Biochemist: The target is elongation factor Tu from a Gammaproteobacteria bacterium: MSETEIRSLLQEFASATRTGDFFLDHGTDDFVFIRPSGNPLDAEGFSAMFQSGDLTVHDSELIALERLNFHANIAIAVFTMRGNFTYRGQHNSDTYVATAVLRNIEGEWRFALFQRSAGSTDLSIWKTLAD

The starting antibody Fv, with each chain numbered sequentially: VH: EVQLQQSGAELVKPGASVKLSCTASGFSLTRRLMHWVKQRPEQGLEWIGRIYMVKPWIKYDPKFQGKATITADTSSNTAYLQLSSLTSEDTAVYYCARLRKRNYWGQGTTLTVSS VL: DIVLTQSQKFMSTSVGDRVSVTCKASQNVGVPAAWYQQKPGQSPKALIYSASMRASGVPDRFTGSGSGTDFTLTISNVQSEDLAEYFCQQDMGDMQTFGGGTKLEIK

Co-folded model of the target and the binder:
Amino acid sequence: MSETEIRSLLQEFASATRTGDFFLDHGTDDFVFIRPSGNPLDAEGFSAMFQSGDLTVHDSELIALERLNFHANIAIAVFTMRGNFTYRGQHNSDTYVATAVLRNIEGEWRFALFQRSAGSTDLSIWKTLAD
Amino acid sequence: EVQLQQSGAELVKPGASVKLSCTASGFSLTRRLMHWVKQRPEQGLEWIGRIYMVKPWIKYDPKFQGKATITADTSSNTAYLQLSSLTSEDTAVYYCARLRKRNYWGQGTTLTVSS
Amino acid sequence: DIVLTQSQKFMSTSVGDRVSVTCKASQNVGVPAAWYQQKPGQSPKALIYSASMRASGVPDRFTGSGSGTDFTLTISNVQSEDLAEYFCQQDMGDMQTFGGGTKLEIK
């Protein structure tokens, strides 16, 4: 039940990243997005990258949900995404691992934190978390 | 106790403008999206646009560019839909709504444009 | 522009039957699809979101399926209170689009 909901939210994120509204809809009031550089954004800052035209996401896909742990009203997800995007004229295509922390608020799972690691085009050296 | 309360029915003449309201109670709209949807009698639902109040950031369906103006007042927890240059095609029920999983719809406001 | 087509505007069925309402998108929308029920004189009510997730309080007899371009709302064991119009919706984050609706009549 809850795993299906979290997976569905991650799949929806992959589909909805084109406008950046996703975390305005699905984030907590204190939501933080941590970029590979370490520079944080709130939900408004994330959306502003799309509003300004600085970021265009051409294609995005949830590849795997590597780990999902539940602790009371908190879920911690580790997952692999593939992204194809342009940031300020730089084209990027990579596969990355991200961590999300979600809180259940009145029966709804909302993102409190989304941290994206730097991506790679070569995952052959990575260990799988499923083992 | 979560509610979206919309303003009452309107009867207006062609060429006029009207401003409809949608007030949230039981939660704050300040850091949330609000959508507006049109439904003509015996017809489907048409998305007009949405507003993120605190900035604000507004998005419209191109069909409603120039027809609709969405605004908000965060101090009164209220979103507004203004319709200009009214014609008989604007006769409809208008809903404010929170979409996706947190689905709340107002009761609808009936607008009648009659010559 | 994404257009959602519900090819059947009217459907008739009987209590206890199984009925499927279809919705076709003009291009691939992935999984962000929803289904709404609107009974006469009422506001729309969400049944399904994210193609297959049941909204809170929605009976198990309502199921959503499909992805990409083809989506289906299935009502098993139809009840007399299922008399309504059903709308699909896509939500790719940029714009929202609704299907034209399918009116379900219960005989």

Structural biologist: All structures and binding effects here are model predictions, so experiments might show something different.

Biochemist: How would you characterise the binding outcome of heavy K101S?

Structural biologist: Improved predicted binding. The lysine forms a salt bridge with target E5 and touches target G107 and E108, whereas the serine hydrogen-bonds to target E12. The pose shifts too, moving the salt bridge of heavy R32 off target D29, so the gain may reflect the whole rearrangement. This candidate becomes the incumbent.

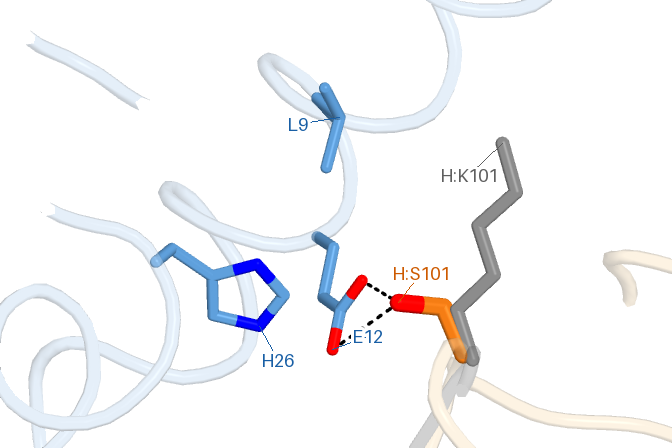
Heavy K101S near target L9, E12 and H26, with the old binder laid onto the new pose (old side chain gray, new orange, target blue). Here and below, any dashes link polar atoms that lie close in one sampled model; the text goes by what most predictions agree on, which may be fewer bonds.

Biochemist: If we swap in heavy L33Y and Y52V, does the binder hold on any differently?

Structural biologist: Yes, its predicted hold is far poorer. Heavy L33 rests against target D21, L24 and D25, while heavy Y52 lies against target L24 and E44 and hydrogen-bonds to the latter. Valine cannot make that bond, but with no reliable pose, neither substitution can be singled out.

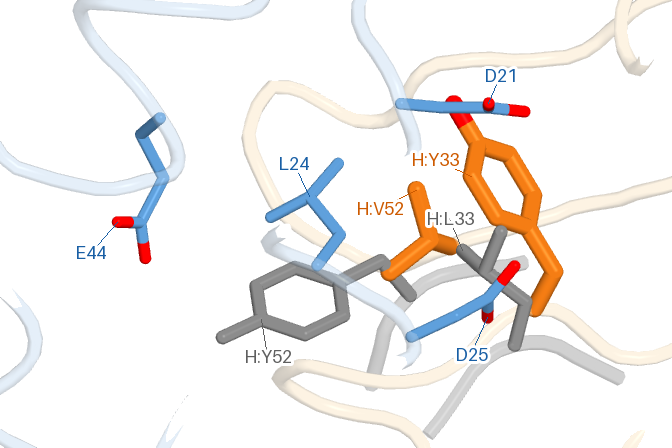
Heavy L33Y and Y52V with target D21, L24, D25 and E44.

Biochemist: Do heavy R102H and light D91E make it a weaker binder?

Structural biologist: Yes, far weaker in the prediction. The arginine pairs with target E108 and hydrogen-bonds to target H26 and the W109 backbone; light D91 only grazes target T19. A shorter, mostly neutral histidine may lose those links, though the candidate has no dependable pose to check.

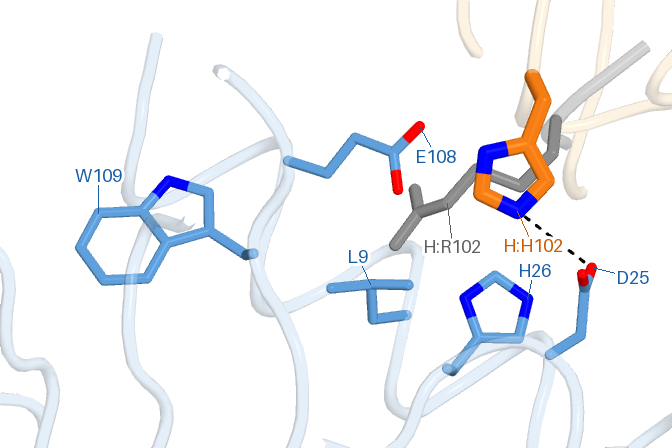
Heavy R102H with target L9, D25, H26, E108 and W109.

Biochemist: In which direction does heavy L33F push binding?

Structural biologist: Downward, as modelled. Phenylalanine touches the same target D21, L24 and D25, but the backbone hydrogen bond to D25 disappears. Heavy Y52 also stops packing against target E44. New salt bridges elsewhere do not compensate, and I suspect the larger ring disturbs its neighbours.

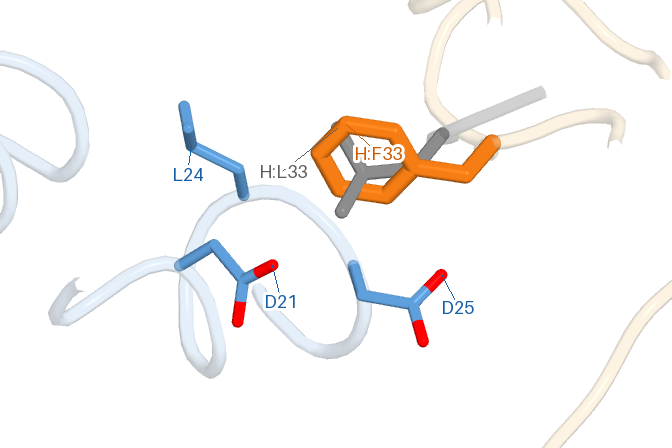
Heavy L33F with target D21, L24 and D25.

Biochemist: True or false: heavy R31Q with R32Y would cost some binding.

Structural biologist: False; predicted binding rises, and both enter the incumbent. Glutamine keeps the backbone hydrogen bond to target R110. Tyrosine gives up salt bridges to target E106 and E108, instead lying against E108 and hydrogen-bonding to it. Removing positive charge beside target R110 plausibly eases repulsion, though the two substitutions share the credit.

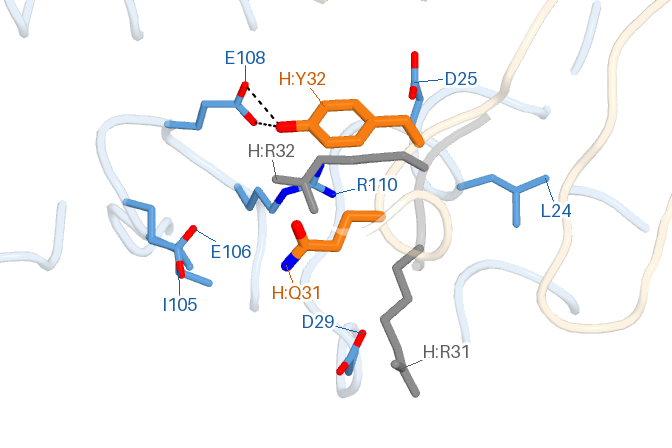
Heavy R31Q and R32Y with target L24, D25, D29, I105, E106, E108 and R110.

Biochemist: What is the binding consequence of heavy L99V with light Y49A?

Structural biologist: Decline, and a large predicted one, without a credible pose. Heavy L99 has no consistent target contact, while framework residue light Y49 leans on target E12. Alanine may leave a gap, or valine may alter the heavy CDR3 loop; the contacts cannot decide.

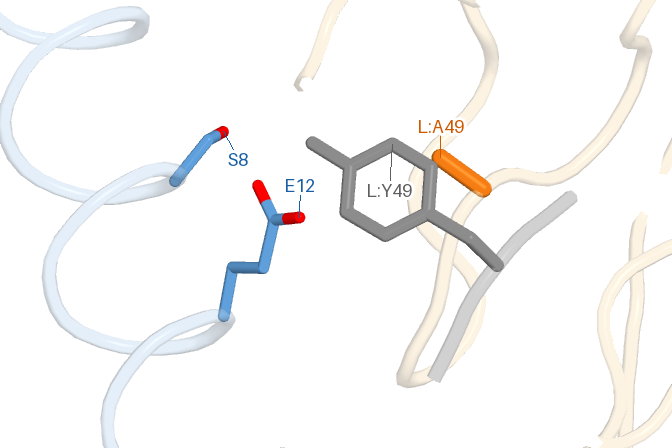
Light Y49A, laid onto the earlier design's pose, with target S8 and E12.

Biochemist: Characterise the outcome of heavy L33F with light M92Y.

Structural biologist: Severely impaired predicted binding, with no trustworthy pose. Aromatic rings replace the leucine against target D21, L24 and D25 and the flexible methionine against target R18. Heavy L33F is already unfavorable alone, so light M92Y's share is unclear.

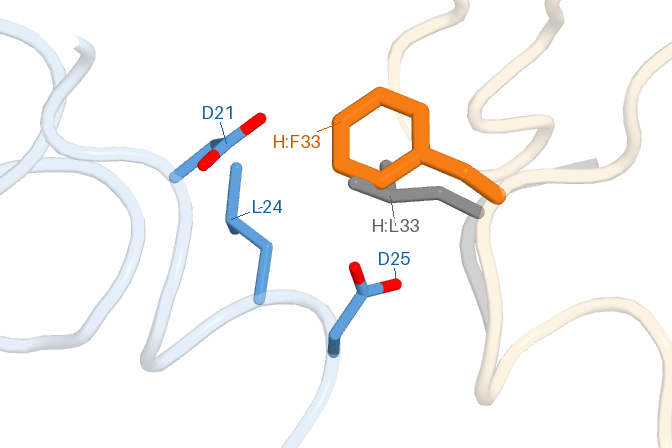
Heavy L33F with target D21, L24 and D25.

Biochemist: Does swapping in heavy Q31W and R100S change its hold?

Structural biologist: Yes, it is predicted to hold far less well, and its placement is uncertain. Heavy Q31 bonds to target R110 through its backbone. Heavy R100 forms a salt bridge with target E12 and a hydrogen bond with target S15. Serine lacks that reach and charge, although the bulky tryptophan could also be responsible.

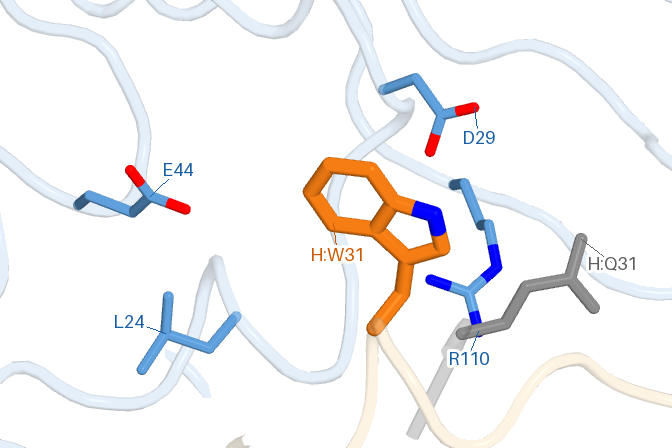
Heavy Q31W, laid onto the earlier design's pose, with target L24, D29, E44 and R110.

Biochemist: Is the binder weaker with heavy R102Y and light Y49K?

Structural biologist: Not weaker; stronger, by prediction, so both join the incumbent. Heavy Y102 gives up the salt bridge to target E108 but still packs there, keeps the bond to the target W109 backbone and adds a hydrogen bond to target E5. It also removes a positive charge near target R110.

Light K49 merely brushes target S8, where the tyrosine lay against target E12. Meanwhile, heavy R100 moves its salt bridging from target E12 to D21 and D25. Any of these shifts could contribute.

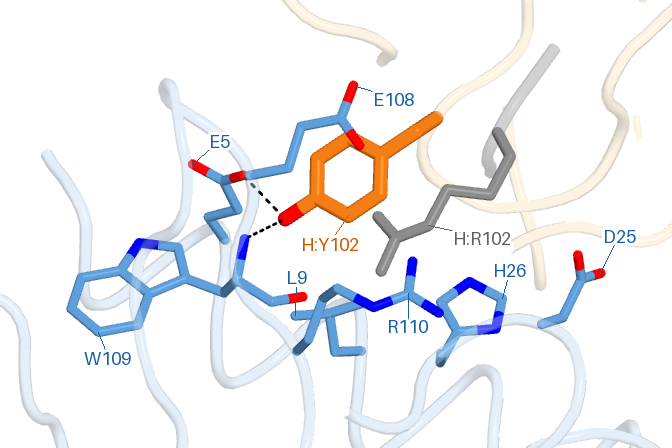
Heavy R102Y with target E5, L9, D25, H26, E108, W109 and R110.

Biochemist: Which way do heavy K55Y and light G93D push binding?

Structural biologist: Steeply downward, in the prediction. Tyrosine trades the lysine's salt bridge with target E44 for a hydrogen bond. Light D93, like the glycine, hardly meets the target, but neighbouring light D94 now sits close to target D21. Both lost attraction and new repulsion are plausible causes.

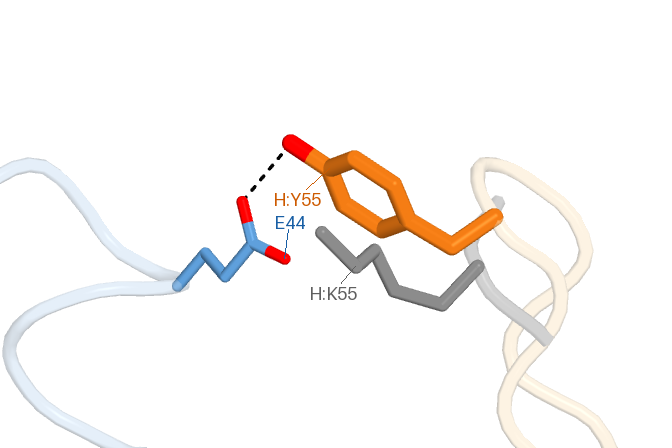
Heavy K55Y with target E44.

Biochemist: True or false: heavy L33F with light K49Y would cost binding.

Structural biologist: True; much of the predicted binding is lost, and no convincing pose emerges. Phenylalanine again replaces the leucine beside target D21, L24 and D25. The lysine only skims target S8, and this pairing cannot show whether restoring tyrosine matters by itself.

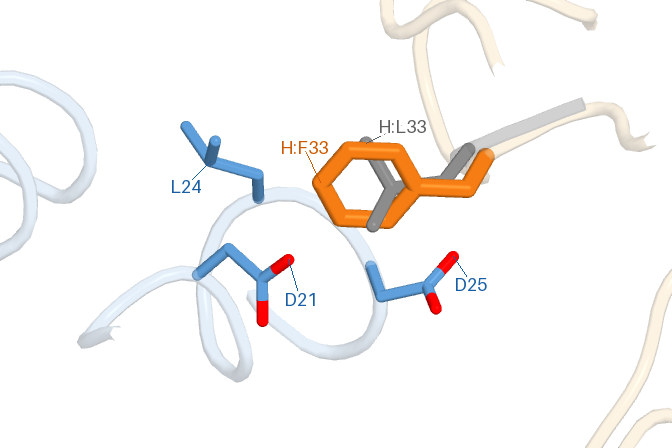
Heavy L33F, laid onto the earlier design's pose, with target D21, L24 and D25.

Biochemist: A verdict on the consequence of heavy K55Y with R100T?

Structural biologist: Decline, predicted to be large. Tyrosine still lies against target E44 and threonine touches target D25 and H26, but the salt bridges to E44, D21 and D25 are gone. Packing alone seems a poor replacement for charge pairing, though the two losses cannot be separated.

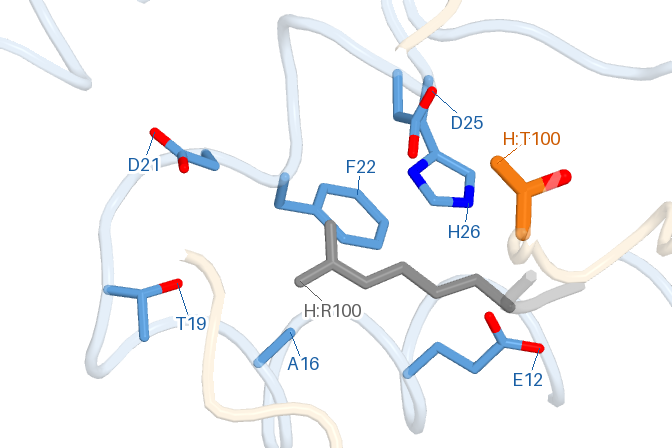
Heavy R100T with target E12, A16, T19, D21, F22, D25 and H26.

Biochemist: How would you characterise heavy L33F alone on the present incumbent?

Structural biologist: Greatly impaired predicted binding. The ring keeps the leucine's partners, and this time the position gains a backbone hydrogen bond to target D25, so that bond is unlikely to be decisive. Heavy Y52 again comes away from target E44, losing both packing and hydrogen bond, which supports the idea of crowding.

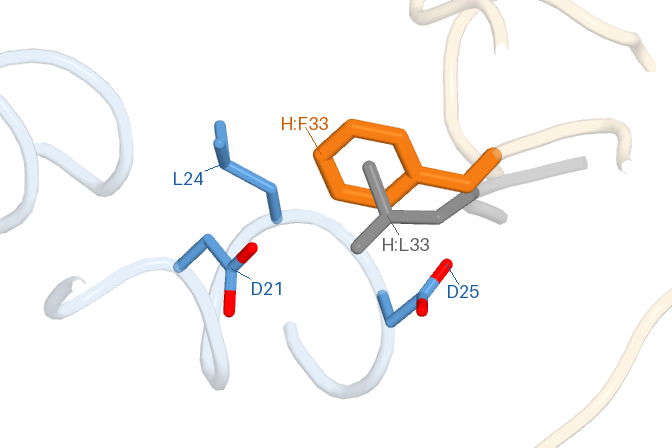
Heavy L33F with target D21, L24 and D25.

Biochemist: With light V29D and P32T swapped in, does it hold any differently?

Structural biologist: Not really; predicted binding is about the same, and the incumbent stays. The backbone hydrogen bond from light V29 to target R18 fades to a glancing contact, with no salt bridge from the aspartate. Threonine, like proline, just grazes target S15. These positions look peripheral.

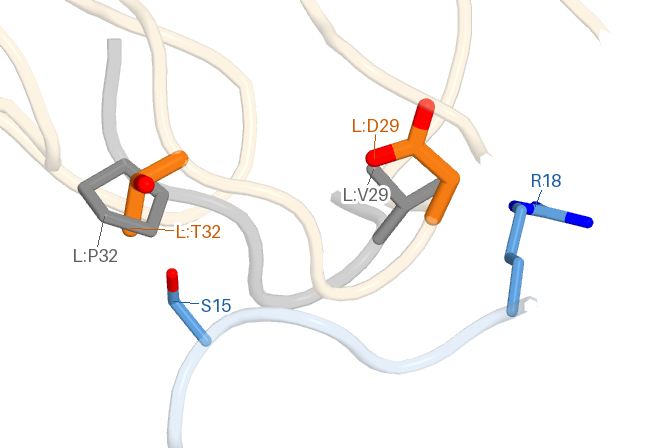
Light V29D and P32T with target S15 and R18.

Biochemist: Do heavy L33H and V54R make a weaker binder?

Structural biologist: Yes, weaker as computed. Histidine keeps the leucine's packing and adds hydrogen bonds to target D25. Arginine forms a salt bridge with target D29, where valine only brushed target E44. These added contacts do not explain the drop, although a ring at heavy 33 may again fit poorly.

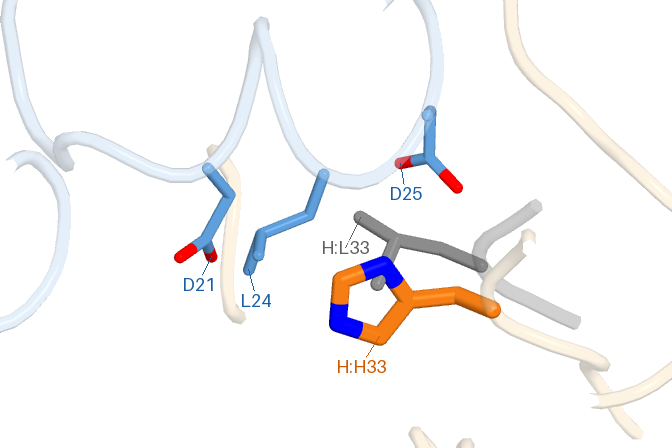
Heavy L33H with target D21, L24 and D25.

Biochemist: Which design comes out best overall?

Structural biologist: The incumbent carrying heavy R31Q, R32Y, K101S and R102Y with light Y49K. Its predicted binding is far better than at the start, with moderate confidence in the interface.

Its sequence is: VH: EVQLQQSGAELVKPGASVKLSCTASGFSLTQYLMHWVKQRPEQGLEWIGRIYMVKPWIKYDPKFQGKATITADTSSNTAYLQLSSLTSEDTAVYYCARLRSYNYWGQGTTLTVSS VL: DIVLTQSQKFMSTSVGDRVSVTCKASQNVGVPAAWYQQKPGQSPKALIKSASMRASGVPDRFTGSGSGTDFTLTISNVQSEDLAEYFCQQDMGDMQTFGGGTKLEIK

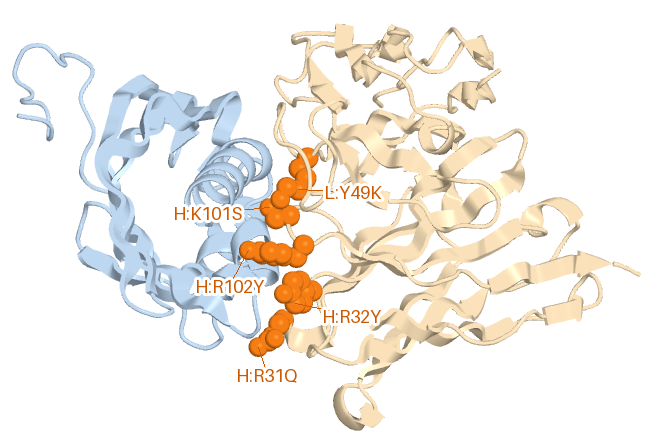
The whole final complex, target pale blue and binder pale orange, with side chains that differ from the start as orange spheres.

Biochemist: What does this target want from a binder?

Structural biologist: The predictions favor a mainly heavy-chain interface with selectively placed positive charge. Heavy R50 and R100 meet target D21, with R100 also reaching D25, while heavy K55 pairs with target E44 and heavy R98 with target E108. Around target L24, they favor leucine at heavy 33 alongside the aromatic heavy Y52 and W57.

Near target R110, they favor neutral hydrogen-bonding residues: glutamine at heavy 31 and tyrosines at heavy 32 and 102, although none of those substitutions appears alone. Heavy 101 prefers a small serine, bonded to target E12, over lysine. Light S50, M53 and D94 add contacts along target S8 to T19.

They disfavor rings at heavy 33, most clearly phenylalanine, and, on evidence from paired substitutions only, removing the charge at heavy 55 or 100. Even on this acidic surface, an extra salt bridge does not guarantee better predicted binding.